Editing a nanobody against a TusA family sulfurtransferase

The target was a small TusA family sulfurtransferase from Megasphaera.

Target sequence: MNIDNTIDITDVVCPVTYVKVKVELEDMEPGQVLSVRLNSGDALQNVPRSLKNDGHRVFDVTDNEDGTYTILVERGQDD

Starting nanobody: QVQLVESGGGLVQPGRSLRLSCAASGYTGSIYRMAWYRQAPGKQRELVASIILEEFTKYADSVKGRFTISRDNGKNTVYLQMNSLKPEDTAVYYCNVNGSSYWGQGTQVTVSS

The predicted pose of the binder on its target:
Amino acid sequence: MNIDNTIDITDVVCPVTYVKVKVELEDMEPGQVLSVRLNSGDALQNVPRSLKNDGHRVFDVTDNEDGTYTILVERGQDD
Amino acid sequence: QVQLVESGGGLVQPGRSLRLSCAASGYTGSIYRMAWYRQAPGKQRELVASIILEEFTKYADSVKGRFTISRDNGKNTVYLQMNSLKPEDTAVYYCNVNGSSYWGQGTQVTVSS
Repeated sequence: MNIDNTIDITDVVCPVTYVKVKVELEDMEPGQVLSVRLNSGDALQNVPRSLKNDGHRVFDVTDNEDGTYTILVERGQDD
Repeated sequence: QVQLVESGGGLVQPGRSLRLSCAASGYTGSIYRMAWYRQAPGKQRELVASIILEEFTKYADSVKGRFTISRDNGKNTVYLQMNSLKPEDTAVYYCNVNGSSYWGQGTQVTVSS
């Protein structure tokens, strides 16, 4: 599997966490894959939910074993 | 205080099935990862299966296709359905929440002819 872009949002807190991911996805084409590294807790629960609500597909979640998680997101269609 | 209570273990013949349960209580915060580990005598505790955000599952290669992890929606109870049991699955099984340092007593699974 090819990852088209990568972003790390462990240095910010909600609501900035999702805003950064959303902006990154807006520069990508539908079907492309974004890898997002985020903190446990609020980010891990809120960011995947917001992505799904905006029509993107979260298809993998990996525990990095250091308090962070990596999620893989497929950019959804524009409509 | 955090309590993890594993149950459902037993002595079974090869090829049979068992279903394990674990109830977590007293954990502060949201439980976003639940997992099953096992430890055989003289070996390190190893990950068997995990479930993240109630839907993203991972399995050790040795149990793929035979074991299924599941969780009640919004509840702090995790299950492990173990089918086609082999002697190599003999171990004490432990659940874990959020990768924490809290452990229960475990539940013994013994697969023997």

The site spanned a target loop (S40, G41), a helix (L44, Q45, P48, R49, K52) and neighboring strands (V58 through D63, and Y69). Residues are numbered sequentially along each chain, without an antibody numbering scheme. All structures and binding effects here were computed, not measured. Each mutant was compared with the parent sequence, meaning the best design up to that point.

The first mutant, Y32T in CDR1, reduced predicted binding. The binder's tyrosine had hydrogen-bonded to target S40 and rested against L44 and Y69. Threonine probably could not fill that space, though the mutant could not be placed reliably.

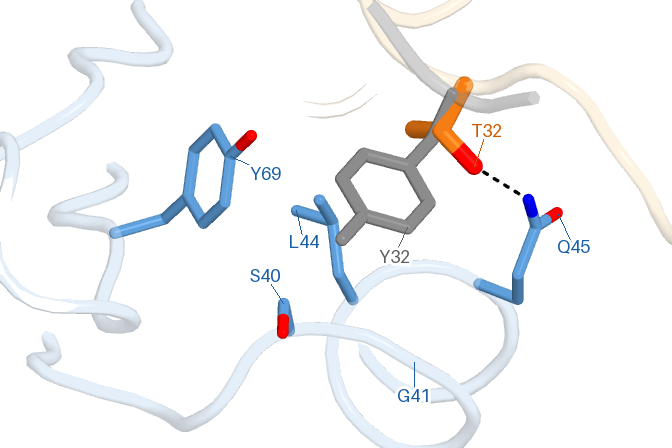
Y32T near target S40, L44 and Y69, with the old side chain gray, the new one orange and target residues blue. Only one of the repeated predictions is pictured each time, with dashes for its possible hydrogen bonds; the description keeps to bonds found in a majority of the models.

S30T+F56I also reduced predicted binding, leaving the pose uncertain. Binder S30 in CDR1 had hydrogen-bonded to target Q45, while F56 in CDR2 had lain along the target strand from V58 to V61. Either edit could have been responsible.

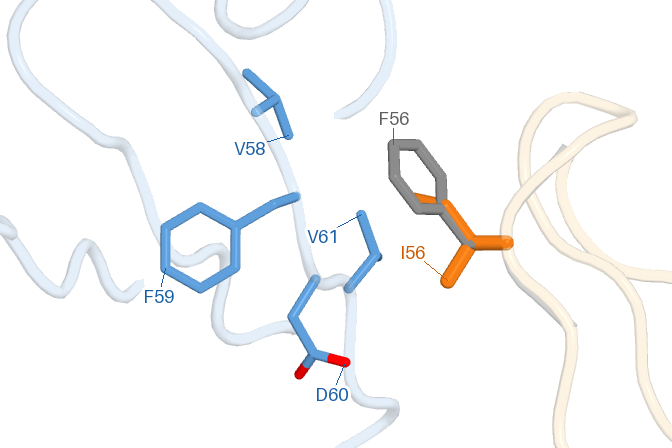
F56I laid onto the earlier pose, beside target V58 through V61.

With E55R+F56L, predicted binding was reduced and no dependable pose emerged. Binder E55 in CDR2 had formed a salt bridge with target K52, which arginine would be expected to repel. Leucine also offered the strand less surface than phenylalanine.

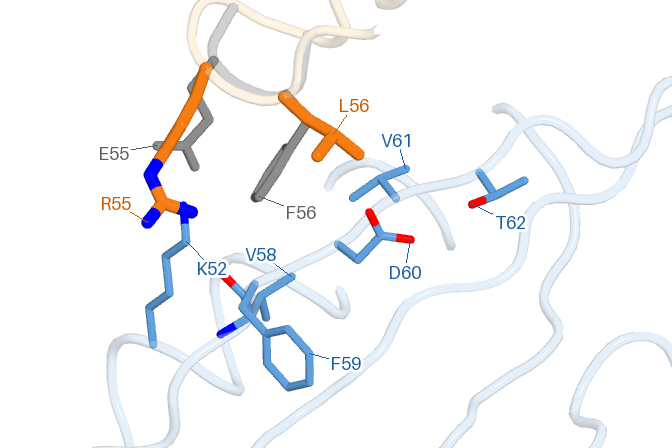
E55R+F56L laid onto the earlier pose, near target K52 and V58 through T62.

L53Y+E55D, both in CDR2, reduced predicted binding. Binder L53 had nestled against target L44 and P48. Tyrosine may have fitted poorly there, or the shorter aspartate may have fallen short of target K52, but the pose was too uncertain to tell.

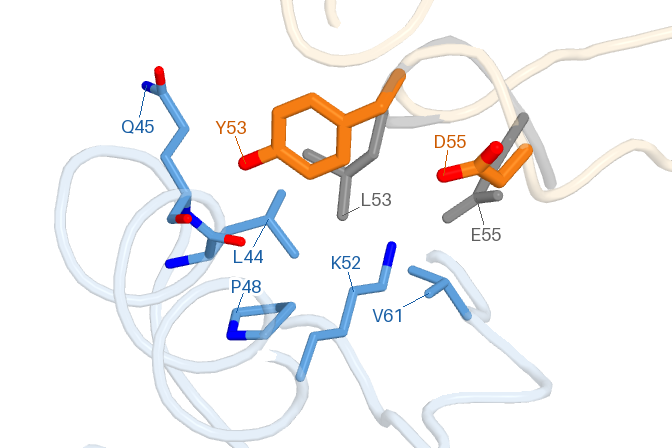
L53Y+E55D laid onto the earlier pose, near target L44, P48 and K52.

Predicted binding was reduced for Y32F+L53A, again without a trustworthy placement. Phenylalanine lacked the hydroxyl for bonding to target S40, and alanine offered little nonpolar surface to target L44 and P48.

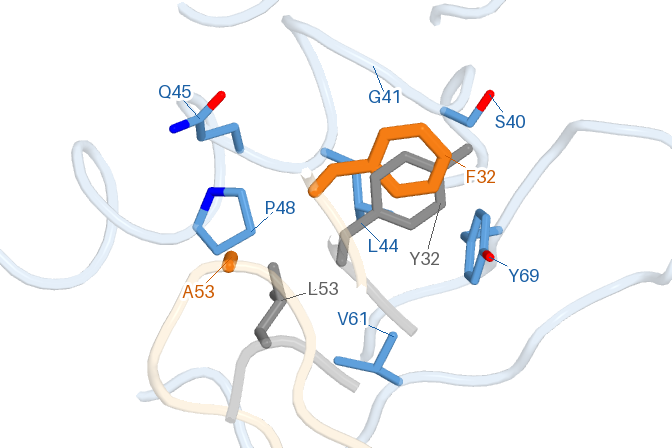
Y32F+L53A near target S40, L44, P48 and Y69.

Y32N+I52T reduced predicted binding and left the complex ill-defined. Binder I52 in CDR2 had touched target V61 and Y69. Both replacements were smaller and more polar, plausibly a poor match for this hydrophobic patch.

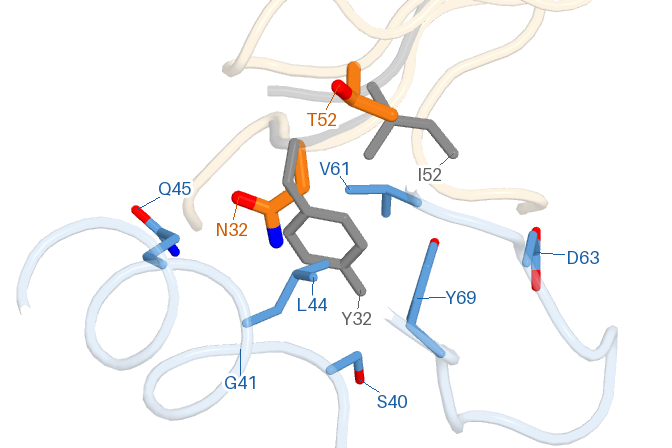
Y32N+I52T laid onto the earlier pose, near target L44, V61 and Y69.

For Y32H+E55P, predicted binding was reduced, with no reliable pose to inspect. Histidine put a smaller ring where tyrosine had met target L44 and Y69. Proline removed the charge that paired with target K52 and may have strained CDR2.

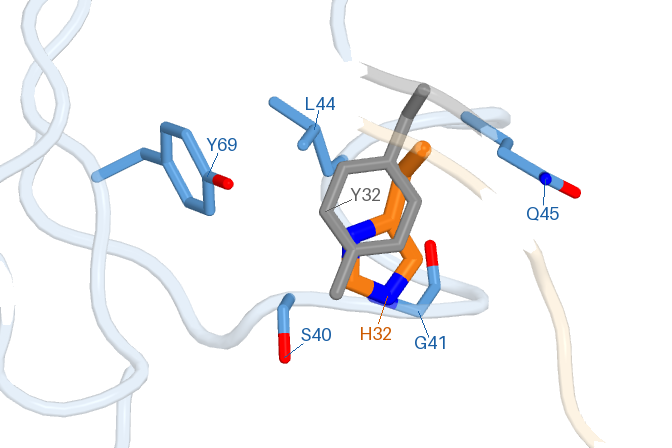
Y32H near target S40, G41, L44, Q45 and Y69.

R33H, in CDR1, greatly improved predicted binding. Arginine had formed a salt bridge with target D63. Histidine still lay against D63 but hydrogen-bonded to target Y69 instead, suggesting that a compact ring suited this spot better than a long, flexible cation. This mutant became the parent sequence.

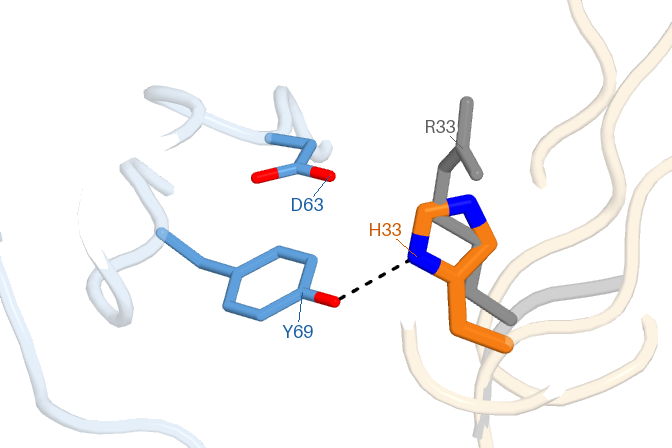
R33H beside target D63 and Y69.

On this background, Y32T sharply reduced predicted binding. Tyrosine had covered target S40, G41, L44, Q45 and Y69, whereas threonine only grazed L44. Binder L53 also lost contact with L44, so the hydrophobic patch was probably left poorly covered.

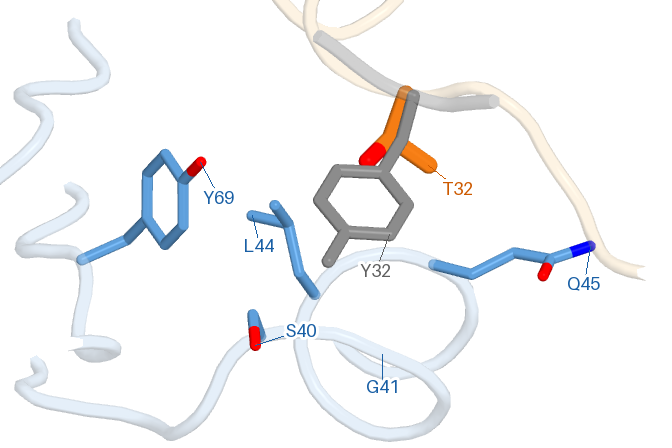
Y32T near target S40, G41, L44, Q45 and Y69.

Y32T+H33W greatly improved predicted binding. The pose shifted, and tryptophan, giving up histidine's contact with target D63 and hydrogen bond to Y69, settled against target L44, V61 and Y69. Binder T32 now hydrogen-bonded to target Q45 and R49 and touched P48, while framework Y37 gained a hydrogen bond to target D63.

Since Y32T alone had been harmful, tryptophan apparently took over the hydrophobic patch and freed threonine to engage the helix. An edit's value can therefore depend on its neighbor, although H33W was never tested alone. Both edits were carried forward.

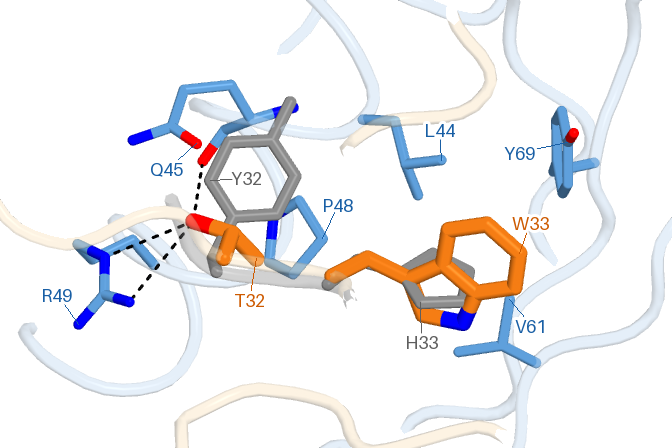
Y32T+H33W, with the old binder laid onto the new pose, near target L44, Q45, P48, R49, V61 and Y69.

S30N+F56V improved predicted binding. Binder residue 30 kept its backbone hydrogen bond to target Q45, and valine touched target F59 as phenylalanine had in the shifted pose. These contacts did not explain the gain. The pair joined the parent sequence.

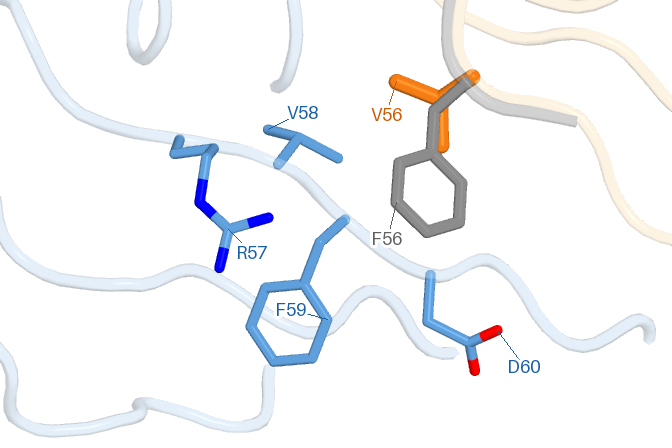
F56V beside target R57, V58, F59 and D60.

L53P+N98G reduced predicted binding substantially. Binder L53 had been lodged among target P48, R49, K52 and V58, but proline merely brushed K52. In CDR3, glycine kept the backbone hydrogen bond to target G41 but lost asparagine's bond to Q45. Binder E54 switched its salt bridge from target R49 to K52, and E55 lost its own. Disruption in either loop could have contributed.

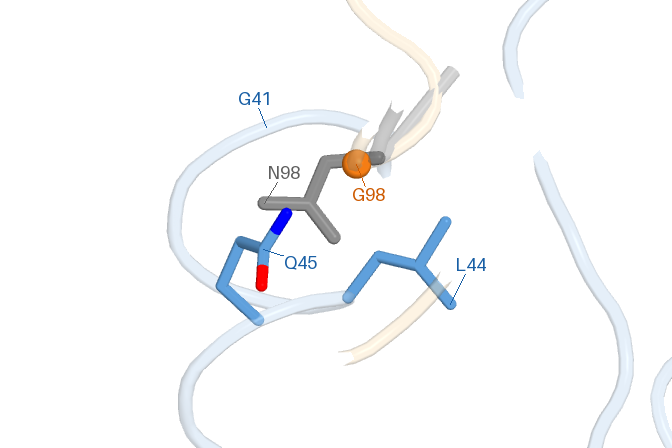
N98G near target G41, L44 and Q45.

Predicted binding was reduced by W33Y+L53G. Tyrosine reached the same target residues as tryptophan, but glycine kept none of leucine's contacts. The salt bridges from binder E54 and E55 disappeared, as did T32's bond to target R49. This pointed toward position 53, without clearing the smaller ring.

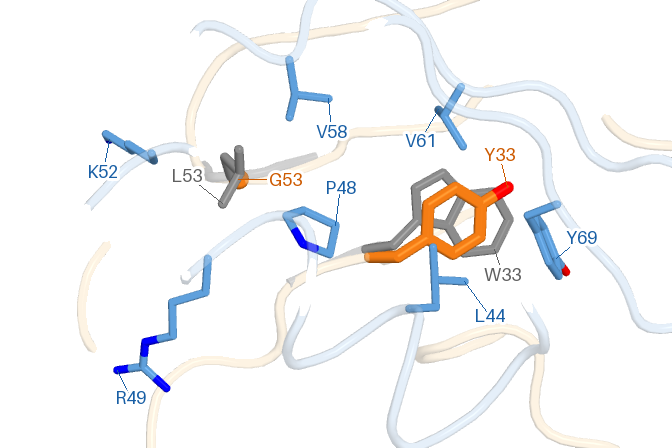
W33Y+L53G near target L44, P48, R49, K52, V58, V61 and Y69.

I31F+L53S likewise reduced predicted binding. Binder residue 31 in CDR1 only skimmed target Q45 and R49 before and after, while serine made no lasting contact. Both glutamate salt bridges were lost again, suggesting that leucine helped hold CDR2 against the helix.

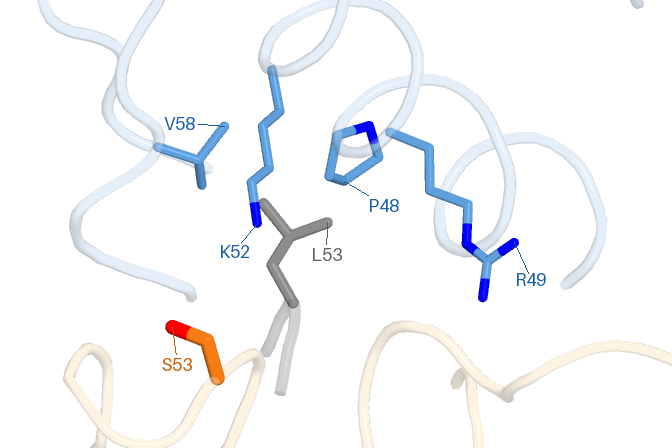
L53S near target P48, R49, K52 and V58.

N30G+T32I strongly reduced predicted binding. The backbone hydrogen bond to target Q45 passed from binder residue 30 to G29. Isoleucine touched target Q45, P48 and R49 but made none of threonine's hydrogen bonds. Binder N98 lost its bond to Q45, and E54 its salt bridge.

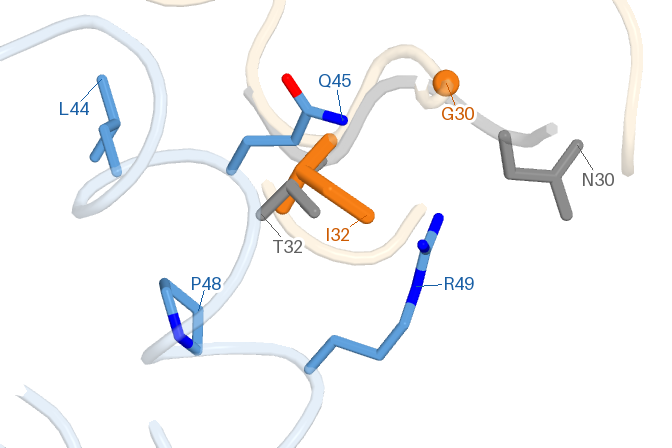
N30G+T32I near target L44, Q45, P48 and R49.

T32I alone also left predicted binding greatly reduced, so it needed no help from N30G. Isoleucine lay against target Q45 and R49 without hydrogen-bonding, and binder N98 again lost its bond to Q45. Both side chains are branched, but only threonine has a hydroxyl, which this polar network apparently needed.

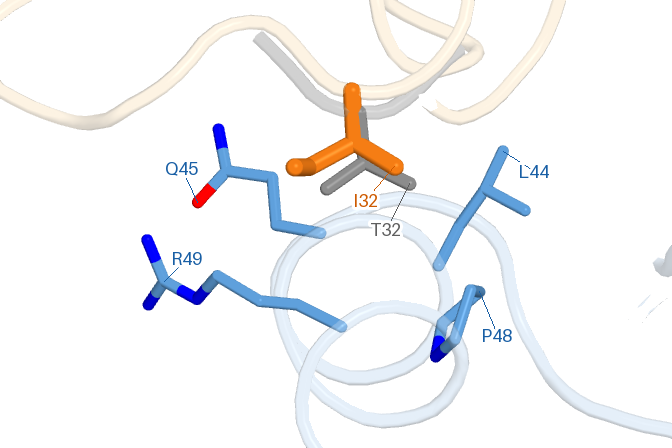
T32I near target L44, Q45, P48 and R49.

The best design was S30N+Y32T+R33W+F56V relative to the start, with greatly improved predicted binding and a confidently modelled interface.

Final sequence: QVQLVESGGGLVQPGRSLRLSCAASGYTGNITWMAWYRQAPGKQRELVASIILEEVTKYADSVKGRFTISRDNGKNTVYLQMNSLKPEDTAVYYCNVNGSSYWGQGTQVTVSS

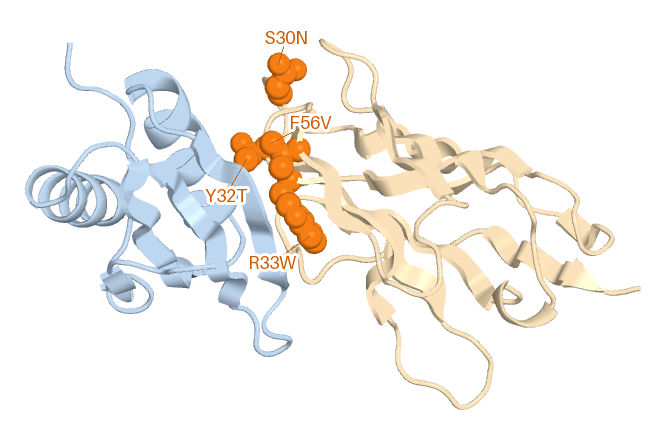
The final complex, with the target pale blue, the binder pale orange and side chains that differ from the start as orange spheres.

Overall, the predictions favored a large aromatic at binder position 33, covering target L44, V61 and Y69, paired with a small hydroxyl-bearing residue at 32 for target Q45 and R49. Binder N98 and the backbone of residue 30 completed the bonding around Q45. In CDR2, the favored design had aliphatic I52 and L53 against target P48 and the strand, with valine sufficient at 56. Acidic E54 and E55 met target R49 and K52, while binder K58 and Y37 engaged target D60 and D63, respectively.

The predictions argued against shrinking residue 32 without a large ring at 33, or making T32 nonpolar. They also disfavored replacing L53 or E55, though those positions were only ever changed alongside another edit.